# Mutating a nanobody against a Eubacteriales protein

A tryptophan, set in a helix near a lysine and an arginine, marks the site studied here. The target is a large polyvalent protein associated domain-containing protein from Eubacteriales, possibly just one domain of it, and the binder is a nanobody of 118 residues.

Target sequence: MSDIEEILAALTPKWFDRATVYTGSEGEFRYRFRREKETVSAAVYTRLCYEKAEDVEEREFPRDEQGVESLRQWVAERYQSFLSSNKG

Starting nanobody: QVQLQESGGGLVQAGGSLRLSCAASGTISRINETGWYRQAPGKERELVAGIFRDGETEYADSVKSRFTISRDNAKNTVYLQMNSLKPEDTAVYYCAAFDYRGDIRAYWGQGTQVTVSS

Predicted complex (target, then binder):
């Protein structure tokens, strides 16, 4: 598995309790999670930091087992889409 | 770089006990969370127990009161004491560690087999 797949597989609702914001990257693909009270926002983007990137896609998920599963699937799908459209 | 090595797995009868160890080496001062995950044949990997840098712990509902996670900072080792084992606990058990102070980094051991016979 790629590093992003191993990170996604480890996520649980409580995993998000220790920080408000988490960032990660796999090559030029970048992702960010923000913990809210009952949700987690996930953002994906390239090239720049979250605040300056012009290609941010962002979605909010419930902070429960089903919501975290949806978050994992969405980020994985975005990463695969990134790989398909980016040859190097 | 962090390397994790699990040990302590094996075959045990239902009702028995095992203690798993996860020895860490490398740049371990940056690790925010260490935990045990397990994967049974045909199933997805699931969290069993975790311990955070501040000492807080978490457990899967299925193992609460039977399993205890602990840490020995002097030995850079995390333990999982597994009591009252059931056949349903049969799985490969993986140690994992996470650093999320910058970009997220995950480290996994190679796994240790636990088999609980009825």
């Amino acid at each position: 598995m790629s590093d992003i797949e191993e990170i996604l597989a480890a996520l649980t609702p409580k995993w998000f309790d220790r920080a408000t914001v988490y960032t990660g990257s796999e090559g030029e693909f970048r992702y960010r999670f923000r913990r809210e009270k009952e949700t987690v926002s996930a953002a994906v983007y390239t090239r720049l930091c979250y605040e300056k990137a012009e290609d941010v896609e962002e979605r909010e998920f419930p902070r429960d087992e089903q919501g975290v599963e949806s978050l994992r699937q969405w980020v994985a799908e975005r990463y695969q889409s990134f790989l398909s459209s980016n040859k190097g | 770089q962090v390397q994790l090595q699990e040990s302590g797995g094996g075959l045990v009868q239902a009702g028995g006990s095992l203690r798993l160890s996860c020895a860490a080496s490398g740049t371990i001062s940056r690790i925010n969370e260490t935990g045990w995950y397990r994967q049974a044949p045909g199933k997805e990997r699931e969290l069993v127990a975790g311990i955070f840098r501040d000492g807080e712990t978490e457990y899967a509902d299925s193992v609460k009161s039977r399993f205890t996670i602990s840490r020995d900072n002097a030995k850079n080792t995390v333990y999982l004491q597994m009591n009252s084992l059931k056949p349903e606990d049969t799985a490969v058990y993986y140690c994992a560690a996470f650093d999320y102070r910058g970009d997220i980094r995950a480290y996994w051991g190679q796994g240790t087999q636990v088999t609980v016979s009825s």

All structures and changes in binding come from computation, and none has been measured. Residues are numbered sequentially along each chain, not by an antibody convention. Mutations are always in the binder, and each variant is compared with the parent sequence, the best design up to that point.

## Tyr100 to Leu

With Tyr100 to Leu, the binder is predicted to bind far less avidly. The tyrosine, in CDR3, lies against the target's Trp15, Arg18 and Tyr22, whereas the variant cannot be placed reliably. In this sequence, at least, leucine seems a poor replacement for the broad ring.

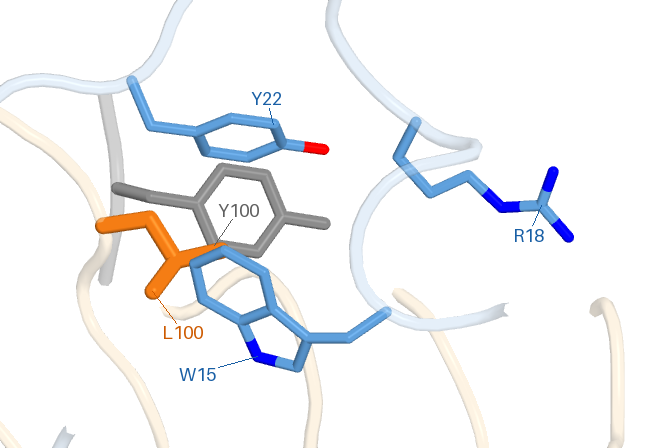
Tyr100 to Leu, overlaid on the parent's pose near Trp15, Arg18 and Tyr22, with the old side chain gray, the new one orange and target residues blue. Throughout, dashed lines are the polar contacts of just the one model drawn; only those that persist from model to model count as bonds in the text.

## Ala106 to Arg

For binding to the target, Ala106 to Arg is predicted to be very harmful. This CDR3 alanine only grazes the target's Ile7, and no dependable complex emerges with arginine. A long, charged side chain may find too little room beside the helix.

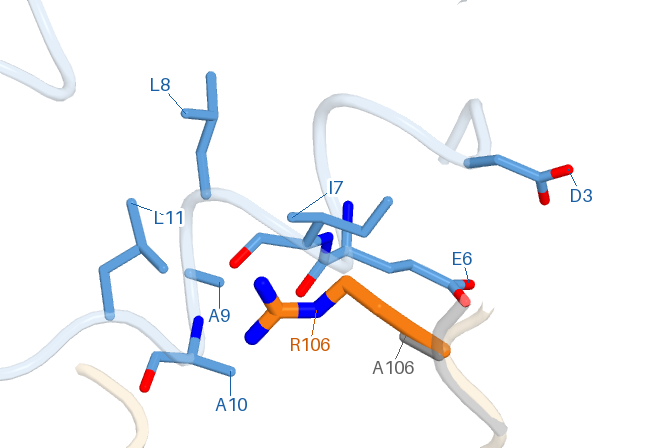
Ala106 to Arg, overlaid on the parent's pose near the target's Glu6, Ile7 and Ala10.

## Asp103 to Arg

The binder bearing Asp103 to Arg is expected to stick far worse than the parent sequence. In CDR3, the aspartate hydrogen-bonds to the target's Thr23 and Ser25 and rests against Thr23 and Gly24. The variant's placement is uncertain, perhaps because arginine is too long for this close approach to the strand.

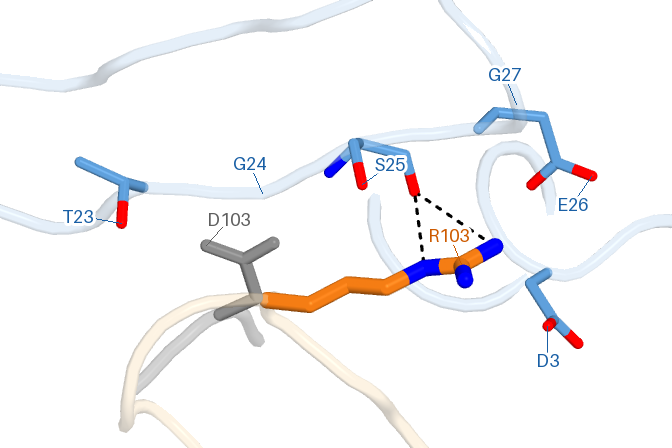
Asp103 to Arg, with the target's Thr23, Gly24 and Ser25.

## Tyr100 to Met

With Tyr100 to Met, modelled binding is much weaker. The ring again leaves the target's Trp15, Arg18 and Tyr22, and no trustworthy arrangement results. Being hydrophobic and flexible is apparently insufficient here.

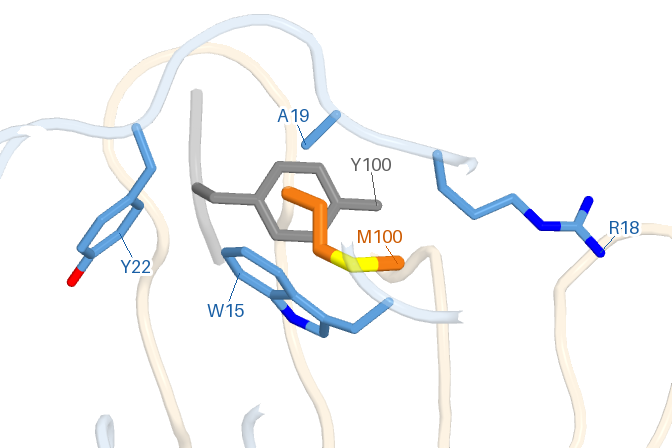
Tyr100 to Met, with the target's Trp15, Arg18, Ala19 and Tyr22.

## Tyr100 to Phe

For binding, Tyr100 to Phe is predicted to be largely inconsequential. Phenylalanine stays against the target's Trp15 and Tyr22 but loses Arg18. The ring thus seems to contribute more than the hydroxyl. With no gain, the parent keeps its tyrosine.

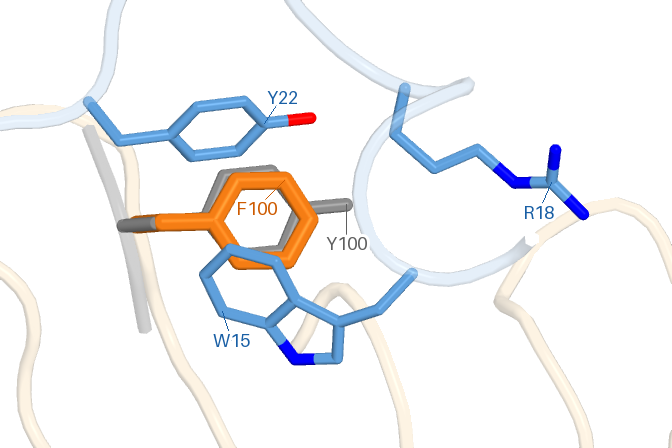
Tyr100 to Phe, with the target's Trp15, Arg18 and Tyr22.

## Ala106 to Phe

The binder bearing Ala106 to Phe is expected to hold the target far less well than the parent. Alanine's light touch on the target's Ile7 gives way to an unresolved binding mode. Since a charged and a hydrophobic replacement both fare badly, bulk is the likelier problem.

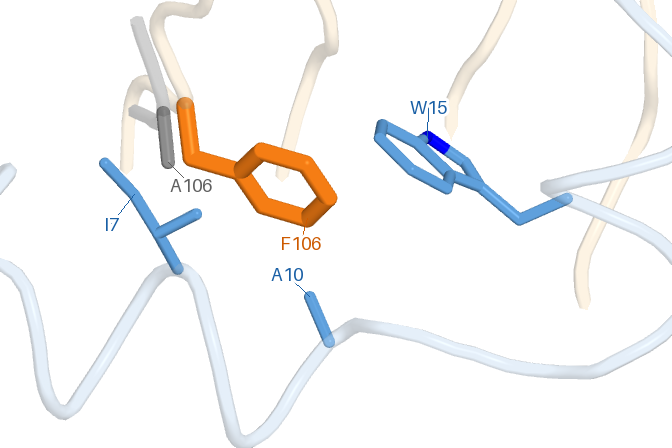
Ala106 to Phe, with the target's Ile7, Ala10 and Trp15.

## Glu33 to Leu

With Glu33 to Leu, the binder is predicted to bind more avidly. The CDR1 glutamate hydrogen-bonds to the target's Trp15, whereas leucine packs against it. The binder's Phe98 also reaches Trp15, while its Tyr100 loses the target's Arg18. A nonpolar neighbor plausibly suits the indole ring better than a carboxylate, which is costly to remove from water. Leu33 is carried forward.

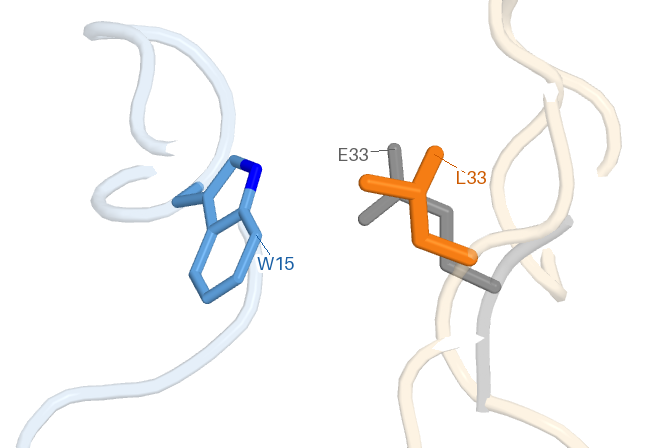
Glu33 to Leu, with the target's Trp15.

## Phe52 to Tyr, Tyr100 to Trp and Asp103 to Arg

For binding, Phe52 to Tyr, Tyr100 to Trp and Asp103 to Arg are together predicted to be very harmful. In the parent, Phe52 of CDR2 covers the target's Lys14, Trp15 and Arg18, Tyr100 meets Trp15 and Tyr22, and Asp103 bonds to Thr23. The variant has no reliable placement. Arg103 is suspect, having fared badly alone, but the effects cannot be separated.

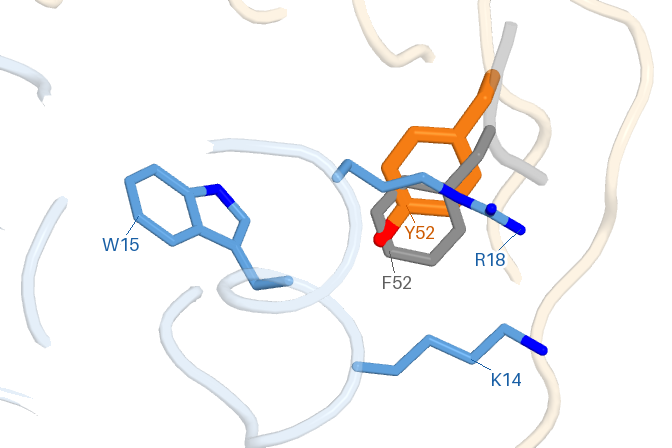
Phe52 to Tyr, with the target's Lys14, Trp15 and Arg18.

## Asp54 to Arg, Glu56 to Trp and Tyr100 to Met

The binder bearing Asp54 to Arg, Glu56 to Trp and Tyr100 to Met is expected to stick far worse than the parent. Both CDR2 acids form salt bridges with the target's Arg18, and Glu56 also pairs with Lys14. The variant, whose docking is uncertain, removes these acids and the ring at 100. Charge repulsion may contribute, although Met100 is unfavorable even alone.

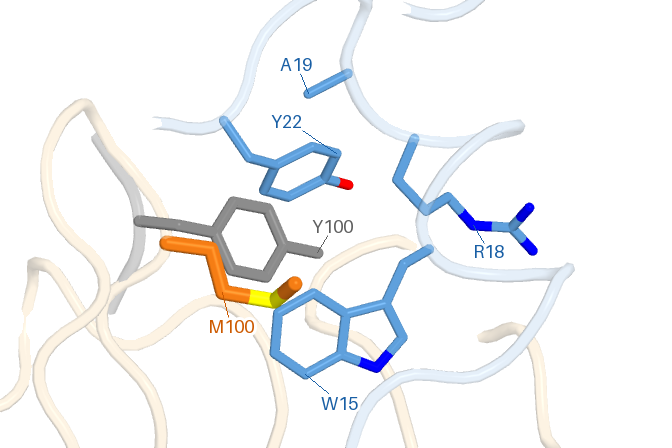
Tyr100 to Met, overlaid on the parent's pose near the target's Trp15, Arg18 and Tyr22.

## Glu56 to Gln, Thr57 to Trp and Tyr100 to Trp

With Glu56 to Gln, Thr57 to Trp and Tyr100 to Trp, computed binding is far weaker, and no convincing complex forms. Glutamine cannot keep Glu56's salt bridges to the target's Lys14 and Arg18. Added bulk might also disturb the backbone hydrogen bond from Thr57 in CDR2 to Lys14, or the fit of position 100 against Trp15 and Tyr22. No single mutation can be blamed.

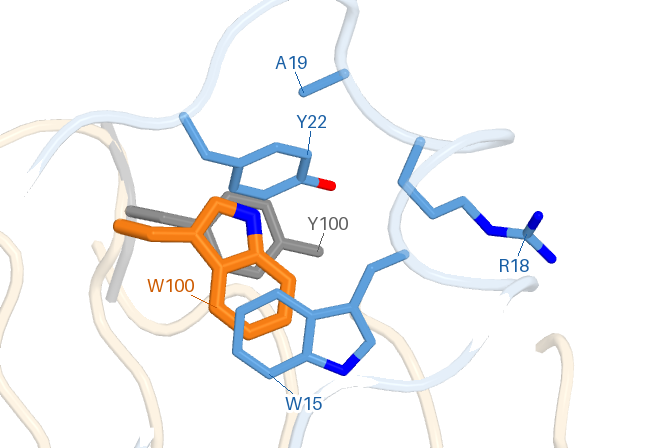
Tyr100 to Trp, overlaid on the parent's pose near the target's Trp15, Arg18 and Tyr22.

## Tyr100 to Leu, Gly102 to Tyr and Asp103 to Asn

For binding, Tyr100 to Leu, Gly102 to Tyr and Asp103 to Asn together make little predicted difference, and the parent stays. Leu100 retains the target's Trp15 and Tyr22. Tyr102 makes a backbone hydrogen bond to Thr23, which glycine only brushes, while Asn103 loses the aspartate's bond to it. The binder's Phe98 shifts from Trp15 to Ile7. Leucine at 100 is therefore tolerable in some settings, though which other difference permits it, Leu33 included, is unclear.

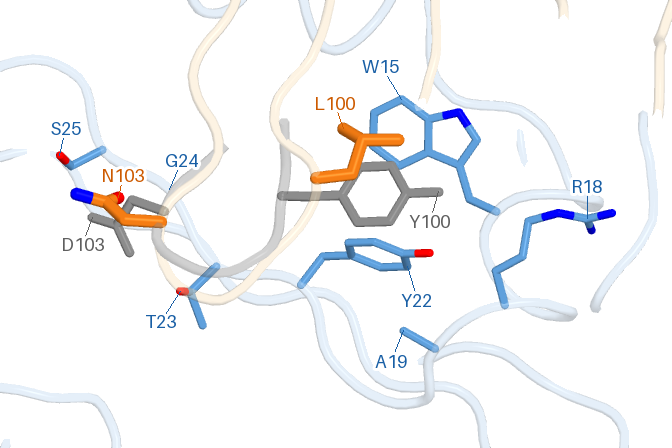
Tyr100 to Leu and Asp103 to Asn, with the target's Trp15, Tyr22, Thr23 and Ser25.

## Ile104 to Met

The binder bearing Ile104 to Met is expected to stick less well than the parent. This CDR3 isoleucine nestles against the target's Ile7, Tyr22 and Thr23, and its backbone hydrogen-bonds to that of Thr23. Methionine keeps all this and reaches Trp15, Tyr31 and Phe33, while the binder's Asp103 gains a bond to Ser25. The contacts do not explain the decline, though ordering a flexible side chain may carry a cost.

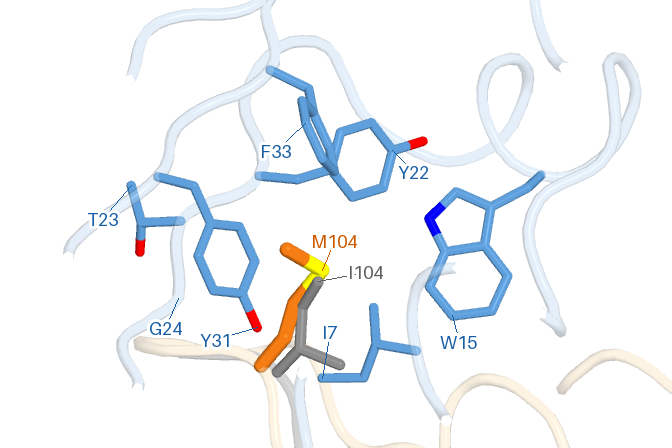
Ile104 to Met, with the target's Ile7, Trp15, Tyr22, Tyr31 and Phe33.

## Ile104 to Val

With Ile104 to Val, the binder is predicted to bind far less avidly. Valine keeps the backbone bond and touches the target's Ile7, Trp15 and Tyr22, but no longer packs against Thr23, and the binder's Phe98 loses Trp15. As both a shorter and a longer side chain do worse, the pocket seems to favor isoleucine's particular shape.

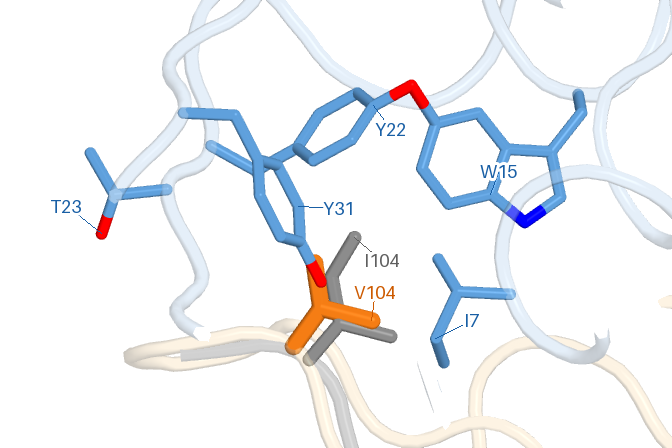
Ile104 to Val, with the target's Ile7, Trp15, Tyr22 and Thr23.

## Gly102 to Tyr

For binding, Gly102 to Tyr alone is predicted to be harmful. The backbone bond to the target's Thr23 reappears, and the binder's Tyr100 and Ile104 gain Arg18 and Trp15, respectively. However, Leu33 and Phe98 both lose Trp15, and Asp103 no longer rests on Thr23. Replacing glycine may reshape CDR3 in a way that is costly without the accompanying changes at 100 and 103.

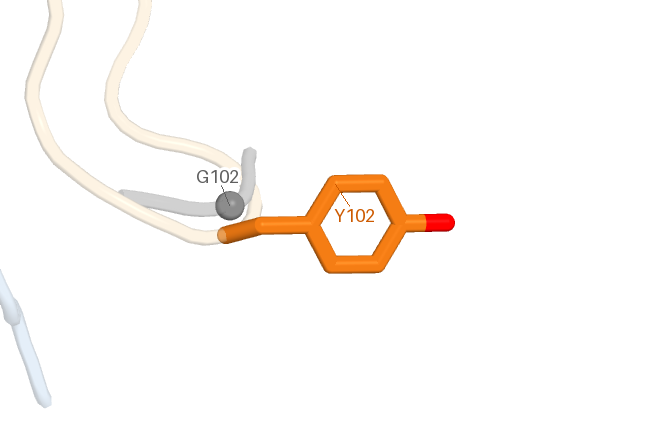
Gly102 to Tyr, with no target residue near enough to be drawn.

## Phe52 to Asp

The binder bearing Phe52 to Asp is expected to stick better than the parent. It trades a ring lying across the target's Lys14, Trp15 and Arg18 for a salt bridge to Arg18, so charge pairing plausibly repays the lost packing. The binder's Leu33 now touches Arg18, while in the framework Tyr37 bonds to the backbone of the target's Ala10 and Leu47 meets Thr12. In CDR2, Asp54's salt bridge, Glu56's packing against Arg18 and Thr57's bond to Lys14 disappear. Asp52 joins Leu33 in the parent sequence.

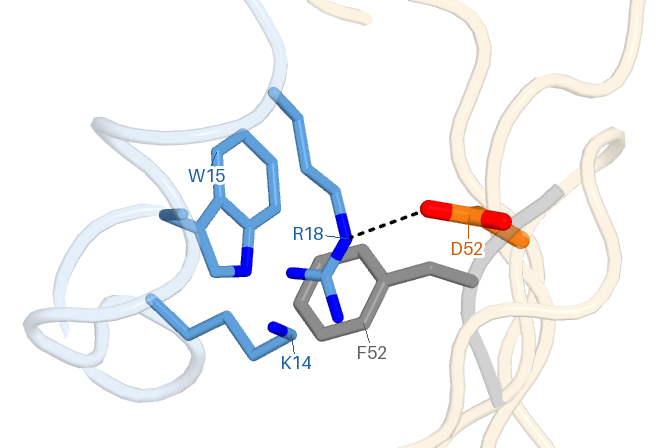
Phe52 to Asp, with the target's Lys14, Trp15 and Arg18.

## Tyr100 to Asn, Asp103 to Thr and Ile104 to His

With Tyr100 to Asn, Asp103 to Thr and Ile104 to His, modelled binding falls steeply. In the parent, Tyr100 and Ile104 share the target's Trp15 and Tyr22, also touching Ala19 and Ile7 respectively, and Asp103 bonds to Thr23 and Ser25. The variant cannot be positioned with confidence. Polar side chains probably suit this hydrophobic patch poorly, although no mutation is isolated.

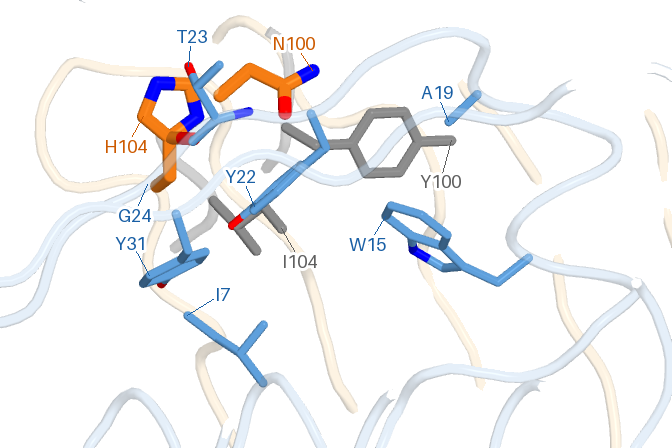
Ile104 to His and Tyr100 to Asn, with the target's Ile7, Trp15, Ala19 and Tyr22.

## Asp52 to Phe, Asp99 to Ser and Tyr100 to Trp

For binding, Asp52 to Phe, Asp99 to Ser and Tyr100 to Trp are together predicted to be highly beneficial. Phe52 again spans the target's Lys14, Trp15 and Arg18. The binder's Asp54 resumes the salt bridge to Arg18, and Glu56 lies against Lys14 and Arg18, while the contacts that Leu33, Tyr37 and Leu47 gained with Asp52 lapse. Trp100 covers the target's Trp15, Arg18 and Tyr22, where tyrosine meets Trp15, Ala19 and Tyr22. Neither residue at 99, in CDR3, touches the target consistently.

The larger ring may pack more fully, but Trp100 also occurs in two poor variants, and its effect cannot be separated from that of Ser99. All three mutations are carried forward.

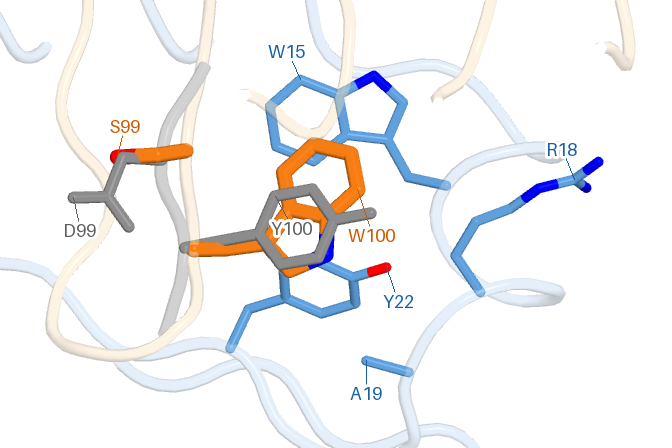
Tyr100 to Trp and Asp99 to Ser, with the target's Trp15, Arg18, Ala19 and Tyr22.

## Phe98 to Leu

The binder bearing Phe98 to Leu is expected to stick less well than the parent. Both side chains reach from CDR3 to the target's Ala10 and Trp15. With leucine, the binder's Tyr37 gains a bond to the Ala10 backbone, but Glu56 loses its packing against Lys14 and Trp100 loses Arg18. The ring may help seat the surrounding loops, and Phe98 is retained.

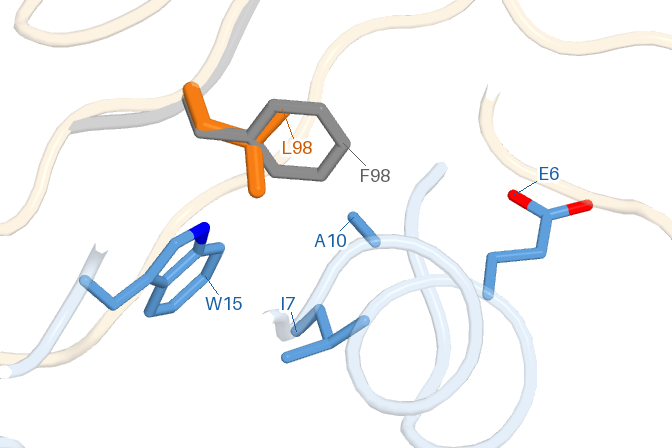
Phe98 to Leu, with the target's Ala10 and Trp15.

## What the target asks of a binder

The best design carries Glu33 to Leu, Asp99 to Ser and Tyr100 to Trp, with Phe52 restored. Its interface is modelled with confidence, and it is predicted to bind far better than the starting nanobody.

Final sequence: QVQLQESGGGLVQAGGSLRLSCAASGTISRINLTGWYRQAPGKERELVAGIFRDGETEYADSVKSRFTISRDNAKNTVYLQMNSLKPEDTAVYYCAAFSWRGDIRAYWGQGTQVTVSS

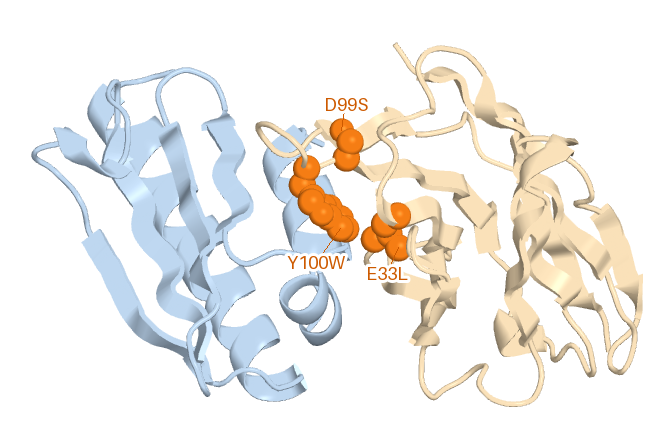
The final complex, with the target pale blue, the binder pale orange and side chains that differ from the start shown as orange spheres.

The predictions favor a nonpolar enclosure for the target's Trp15, supplied by the binder's Leu33, Phe52, Phe98, Trp100 and Ile104. Position 100 generally does best with an aromatic ring, in the best design tryptophan alongside Ser99. Position 104 favors isoleucine, with its backbone paired to the target's Thr23 and the short, polar Asp103 bonding beside it.

The target's Lys14 and Arg18 appear to want acidic partners, here the binder's Glu56 and Asp54, and position 52 can serve this basic patch with either a ring or an acid, depending on the surrounding sequence. At the rim, the framework's Arg45 and Trp108 engage the target's Glu6, though neither is tested by mutation.

The predictions argue against bulk at 106, arginine at 103, a lone tyrosine substitution at 102, leucine at 98, and valine or methionine at 104. Combinations that strip the CDR2 acids or make the CDR3 core polar are also disfavored, and a wider spread of contacts does not by itself mean better predicted binding.